A binder for this site on the CopC domain-containing protein from an Actinomycetes bacterium had to deal with mixed chemistry. The target's loops set greasy leucines beside acidic side chains, while the neighboring strands mingled valines and a proline with polar and basic groups. Covering hydrocarbon is generally favorable, but stripping water from a nearby charge is costly unless that charge gets a new partner.

The target sequence: MKARGKIWFTLSVLIAFQLSINPASAHSRLVNSIPSSNQIVKSHIHSVTLNFNEKILVLENETPNKIQVIQISSGKSKSGKLTVAKSQVKLQFSNPLDKGKYQVKYRVVSEDGHPVQGSYFFSVK

The starting design, a 67-residue minibinder: DEDLIELLKRKTREAKEKGDEDKYEKFRIMLARARKLKEMYERGEIPNSPLSVPEQYNIIYRFVKQQ

Here is the predicted structure of the unmutated complex.
């Protein structure tokens, strides 16, 4: 006779309820970017800069942080050098971006270990 | 080697003893996070996150080892 596991998890309901009241405004998030979401820029763009509300985690020999800039017309990612300064993450391109629409996709890790992801668009005219 | 939980306990204690309030608060928060990740792993819970539970755990571990 073995009662398998059902009673053990009923108390989790109270904990899950408390977790559902989360301070989403206090979570790590993108505060702004350059270019900004849905911005149409008319100058040469050599970089994308993302500013977060918290410091970004840095490792010495690897990076857990990614910014991908995709040219929508070609579907190709634009290569660049990623740097982190406190709460700012920057992707620097070797050449300015061509005219067109771009999607920025990011996944960074805040200094407390939480992953933060999102995406937005901008255009170069 | 120490697992991440034992490492964080030690780093938190050391920061408190040194009066390093910034590190103390950081490691205390990371310790709570690491415990949550371990519980999720043991339950087979898949996080609503771009990183798996082991990936998140390992990132924290590597960061703390560099401190």
């Amino acid at each position: 006779m073995k009662a398998r596991g059902k009673i053990w998890f009923t108390l989790s309901v109270l904990i899950a309820f408390q977790l559902s009241i989360n301070p989403a405004s206090a979570h790590s998030r993108l505060v702004n970017s350059i270019p900004s979401s849905n911005q149409i820029v008319k100058s040469h763009i050599h970089s994308v800069t993302l500013n977060f509300n918290e410091k970004i985690l840095v490792l010495e020999n690897e990076t857990p942080n990614k910014i991908q800039v995709i040219q929508i017309s070609s579907g190709k990612s634009k290569s660049g050098k990623l740097t982190v300064a406190k709460s700012q993450v920057k992707l620097q391109f070797s050449n300015p971006l061509d005219k067109g629409k771009y999607q920025v996709k990011y996944r960074v890790v805040s200094e407390d270990g939480h992953p933060v992801q999102g995406s937005y668009f901008f255009s170069v005219k | 080697d120490e697992d991440l939980i034992e490492l964080l306990k030690r780093k938190t204690r050391e920061a408190k003893e040194k009066g390093d309030e910034d590190k103390y608060e950081k490691f205390r928060i990371m310790l709570a996070r690491a415990r949550k990740l371990k519980e999720m792993y043991e339950r087979g819970e898949i996080p609503n996150s771009p990183l798996s539970v082991p990936e998140q755990y390992n990132i924290i571990y590597r960061f703390v080892k560099q401190q």

Every effect on binding described here, like every structure, was predicted by computer rather than measured. Each mutant was made from the best design so far, called the reference, and compared with it.

The first mutant carried R33->L in the binder's second helix and was expected to be a much weaker binder than the start. R33 had lain against target H114 and made a hydrogen bond to it, something a leucine side chain cannot do. That loss was a plausible cause, although the mutant could not be placed reliably on the target.

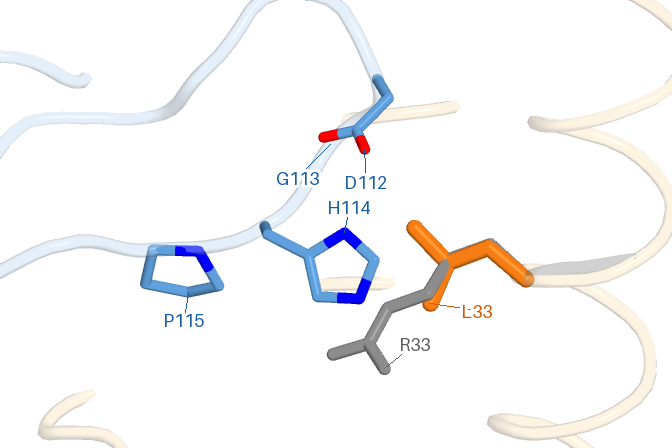
R33->L overlaid on the reference pose, with the old side chain in gray, the new one in orange and target D112, G113, H114 and P115 in blue. Only one of the repeated predictions is pictured each time, with dashes for its possible hydrogen bonds; some don't hold up in repeat predictions, and the text doesn't count them.

F63->M, in the third helix, gave a weaker predicted binder. The phenylalanine had rested on target L57 and L59. No dependable pose emerged with methionine, but a flexible chain may have covered those leucines less well than a flat ring.

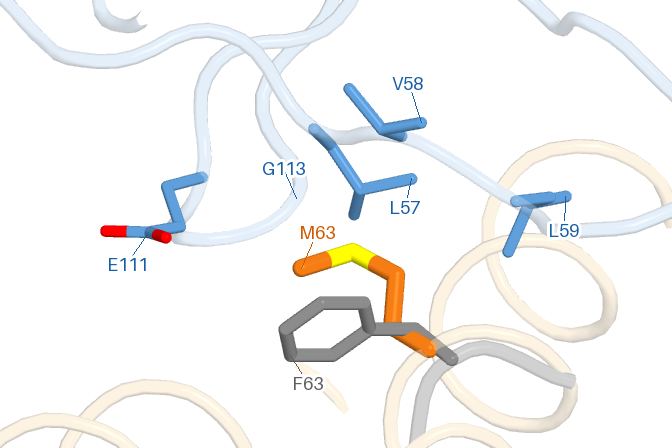
F63->M laid onto the reference pose beside target L57, L59 and E111.

With L51->Q in the loop between those helices, binding was also expected to weaken. L51 had packed against target R107 and P115. The mutant's position was uncertain, though a polar amide would presumably be a poorer match for the hydrocarbon parts of those residues.

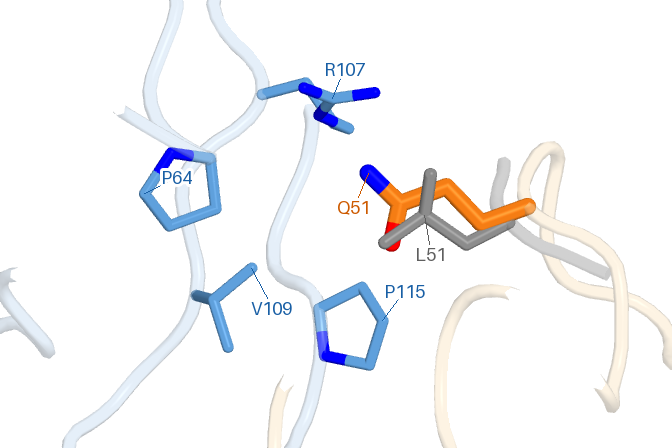
L51->Q overlaid on the reference pose near target R107, V109 and P115.

Q66->Y, near the end of the third helix, was expected to make a far weaker binder. Q66 had touched target L59 and E60 and hydrogen bonded to the E60 backbone. A bulky tyrosine probably could not reproduce that geometry, but there was no trustworthy structure in which to check.

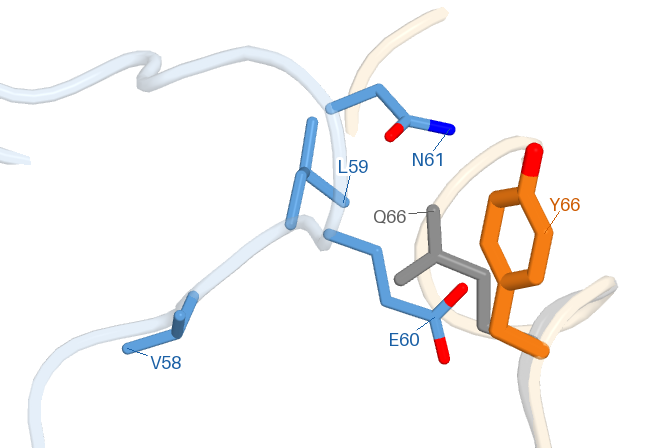
Q66->Y superimposed on the reference pose along target V58, L59, E60 and N61.

The next mutant paired R33->M with K36->M in the second helix, and predicted binding fell sharply. The R33 side chain that had bonded to target H114 was gone again, whereas K36 had had no lasting target contact to lose. With the pose unsettled and neither mutation tried alone, the blame could not be divided.

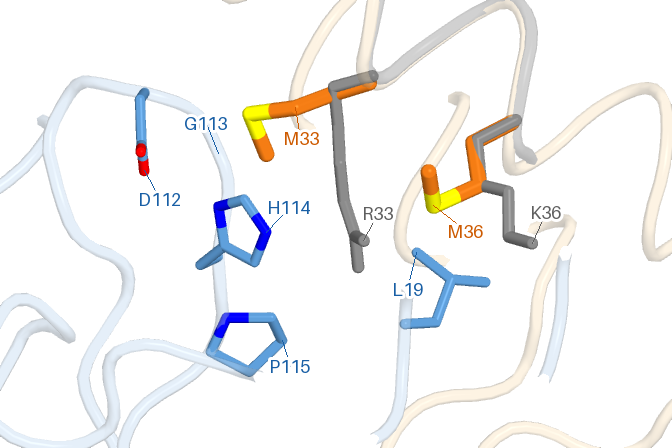
R33->M and K36->M laid onto the reference pose, with target D112, H114 and P115.

For Q66->R, the expectation was a weaker binder. Arginine can donate hydrogen bonds, but it is longer than glutamine and may have fitted poorly against the backbone of target E60. Its own contacts remained uncertain.

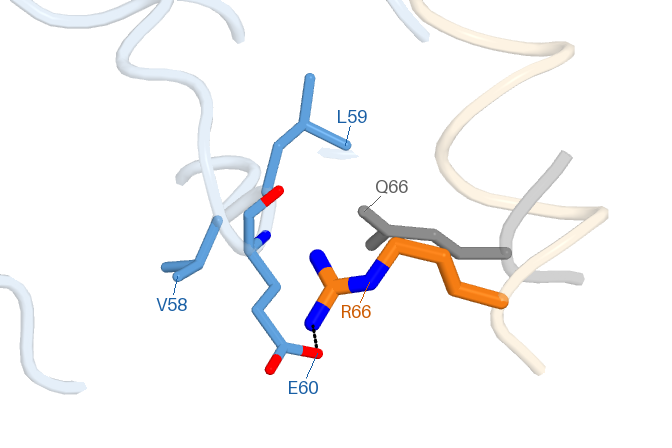
Q66->R beside target V58, L59 and E60.

R62->K, in the third helix, was expected to produce a much stronger binder. Like the arginine, K62 lay on target L59 and formed a salt bridge with target E62, but it also packed against that glutamate. Meanwhile, binder Q66 gained a hydrogen bond to the backbone of target V58. The slimmer lysine perhaps let the helix settle more snugly against this loop. This mutant became the reference.

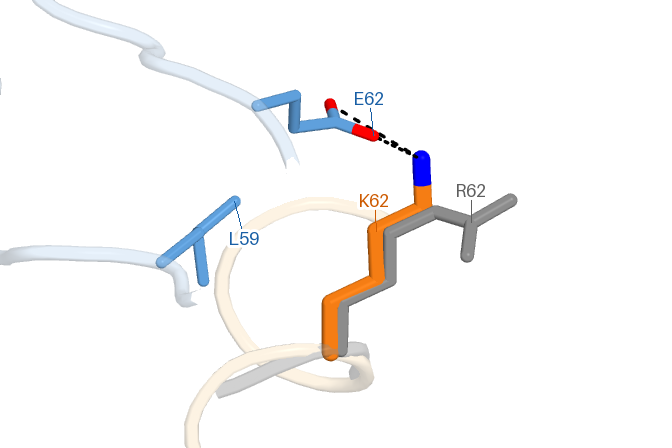
R62->K with target L59 and E62.

F63->M was then tried on the new background, where it was expected to be a far weaker binder. In this reference, the ring contacted target L57 and E111. Methionine again left the binder without a clear placement, suggesting that hydrophobic character alone was not enough here.

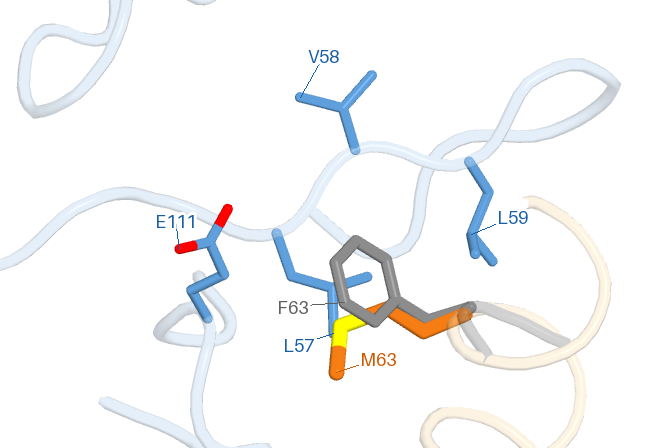
F63->M overlaid on the reference pose among target L57, V58, L59 and E111.

Combining K62->R with Q66->E made predicted binding much weaker and left the pose unresolved. The first mutation undid the earlier gain beside target E62. The second replaced an amide that had bonded to the target's V58 and E60 backbone with a negative charge, probably unwelcome at an acidic loop. Both could have contributed.

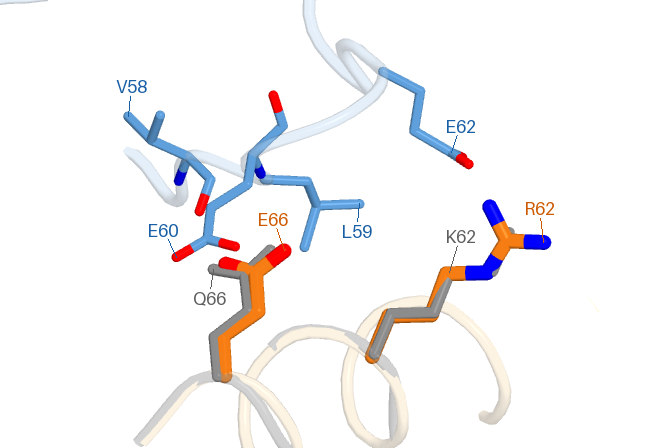
K62->R and Q66->E laid onto the reference pose near target V58, L59, E60 and E62.

The loop mutant P50->W was expected to be a much stronger binder. Proline had contacted target R107, P115 and Q117, and tryptophan kept these while extending to V108 and V116. Its neighbors adjusted: binder S49 now met target P115, L51 left target R107 and P115, and R33 lost its hydrogen bond to target H114. The broad indole ring apparently covered enough of the strands to outweigh those losses. W50 was carried forward with K62 in the new reference.

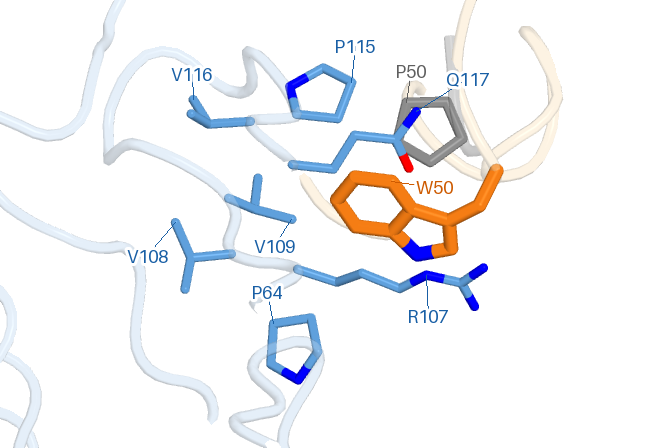
P50->W against target R107, V108, P115, V116 and Q117.

Together, I29->Y in the second helix and F63->H gave a weaker expected binder. Y29 only grazed target D112, as isoleucine had. H63 kept target L57 but lost E111, and binder K62 no longer packed against target E62. The smaller, more polar ring was a reasonable suspect, though its effect was not isolated.

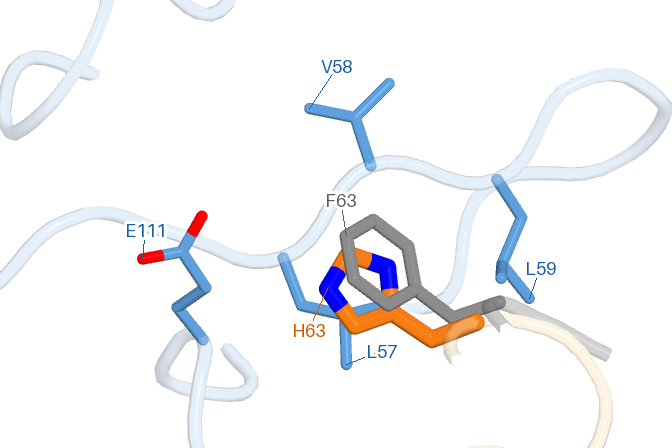
F63->H with target L57, V58, L59 and E111.

A far weaker binder was predicted for Q66->K. Glutamine's hydrogen bonds to the target's V58 and E60 backbone disappeared, as did its contact with L59, leaving lysine merely brushing E60. Binder K62 also lost its packing against target E62. Even beside an acidic loop, a positive charge seemed a poor substitute for a well-placed amide.

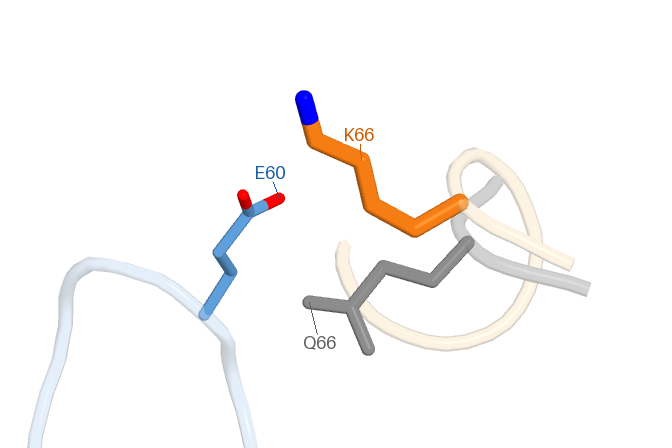
Q66->K near target E60, with the old binder laid onto the new pose.

M30->Y in the second helix, combined with F63->V, was expected to weaken binding greatly. Y30 kept methionine's contact with target D112 and added packing and a backbone hydrogen bond at E111, while V63 held only target L57. The binder shifted, and W50 gained contact with target V109 and a hydrogen bond from its own backbone to Q117. However, binder I59, I60 and K62 came away from target L57, G113 and L59, respectively. The gains apparently failed to pay for loosening the third helix.

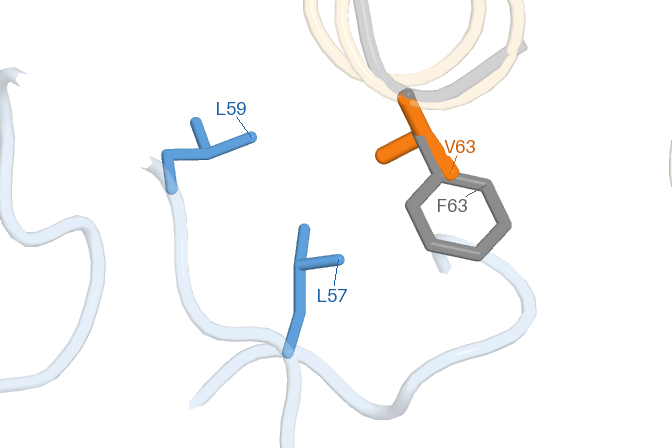
F63->V near target L57 and L59, with the old binder superimposed on the new pose.

On its own, F63->I yielded a much weaker predicted binder. Isoleucine retained target L57 but touched D112 in place of E111. The pose moved here too, separating binder S49 from target P115, I59 from L57 and I60 from G113. This suggested that phenylalanine helped seat the binder well beyond its own contacts.

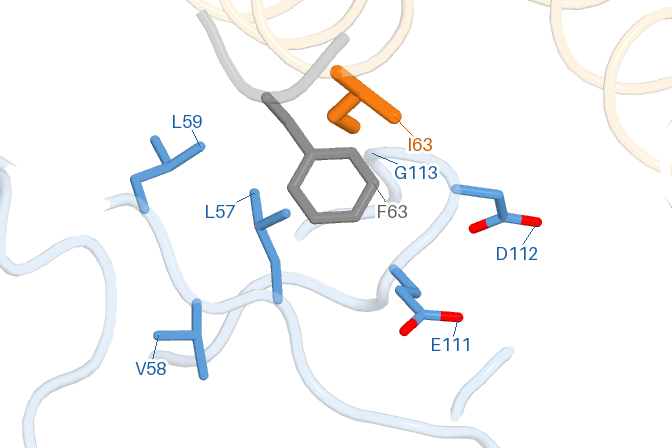
F63->I among target L57, E111, D112 and G113.

A mutant with N48->L in the loop and F63->M was likewise expected to be a far weaker binder. Position 48 made no persistent target contact before or after, while M63 kept target L57 and exchanged E111 for D112 and G113. Binder R33 regained its hydrogen bond to target H114, and W50 traded target V116 for V109 and bonded through its backbone to Q117. But binder K26 lost its salt bridge to target E111, and I59 left L57. Given its earlier results alone, F63->M was the likelier cause.

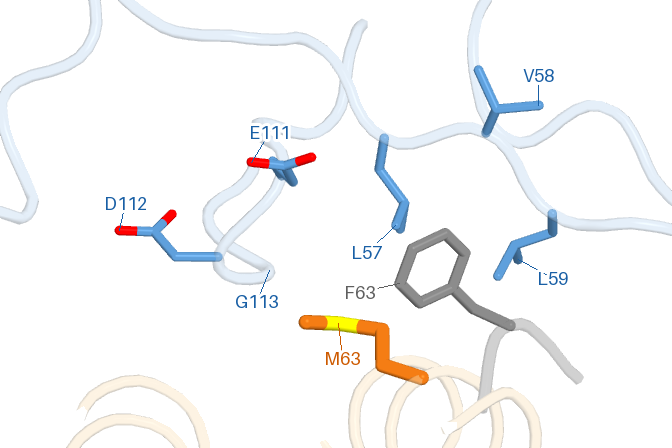
F63->M with target L57, E111, D112 and G113.

K26->L and I29->R, both in the second helix, were expected to make a stronger binder. L26 gave up lysine's salt bridge with target E111 and instead lay against E111 and D112. R29 formed a salt bridge with target D112, which isoleucine had scarcely reached. Moving the positive charge about one helical turn may have suited this acidic pair better, although neither mutation could be credited separately. Both were kept.

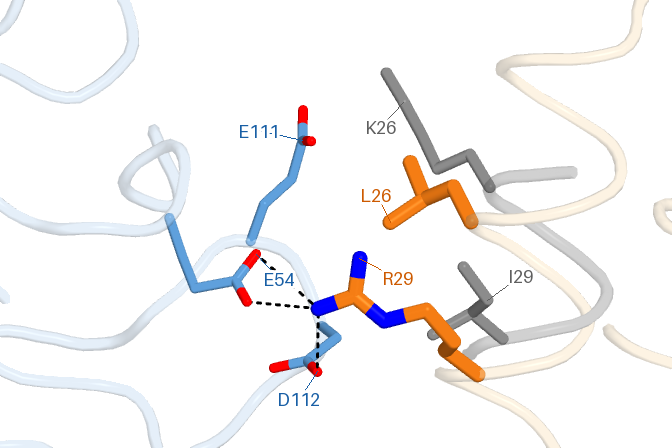
K26->L and I29->R with target E54, E111 and D112.

That mutant was the best design overall. It carried K26->L, I29->R, P50->W and R62->K, had a confidently modelled interface and was expected to be a much stronger binder than the start.

Its sequence: DEDLIELLKRKTREAKEKGDEDKYELFRRMLARARKLKEMYERGEIPNSWLSVPEQYNIIYKFVKQQ

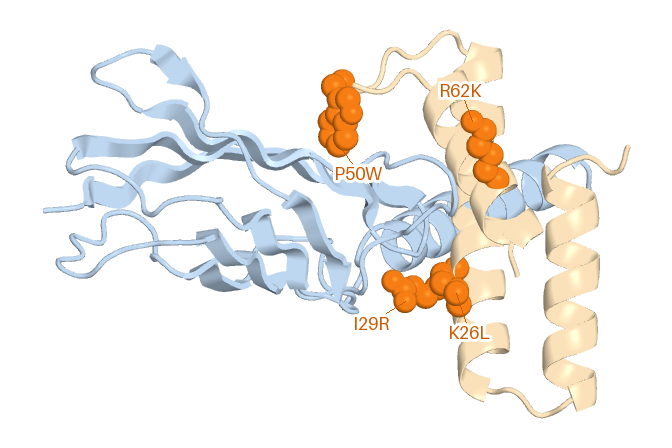
The whole final complex, with the target in pale blue, the binder in pale orange and the side chains that differ from the start as orange spheres.

Along the target's L57 to E62 loop, the predictions favored a binder with phenylalanine at 63 to pack between target L57 and E111, glutamine at 66 to hydrogen bond with the backbone, and lysine rather than arginine at 62 to pair with target E62. On the strands, they favored a broad tryptophan at binder position 50. At target E111 and D112, they preferred leucine at 26 together with arginine at 29, with binder M30 alongside and R33 resting on target H114.

They disfavored nonpolar replacements for binder R33 and a polar one for L51, although these were tried only before W50 rearranged that region. The clearest things to avoid were replacing F63 with an aliphatic chain or a smaller polar ring, and exchanging Q66 for a charged or aromatic side chain. Every mutant that altered either position was expected to be a weaker binder.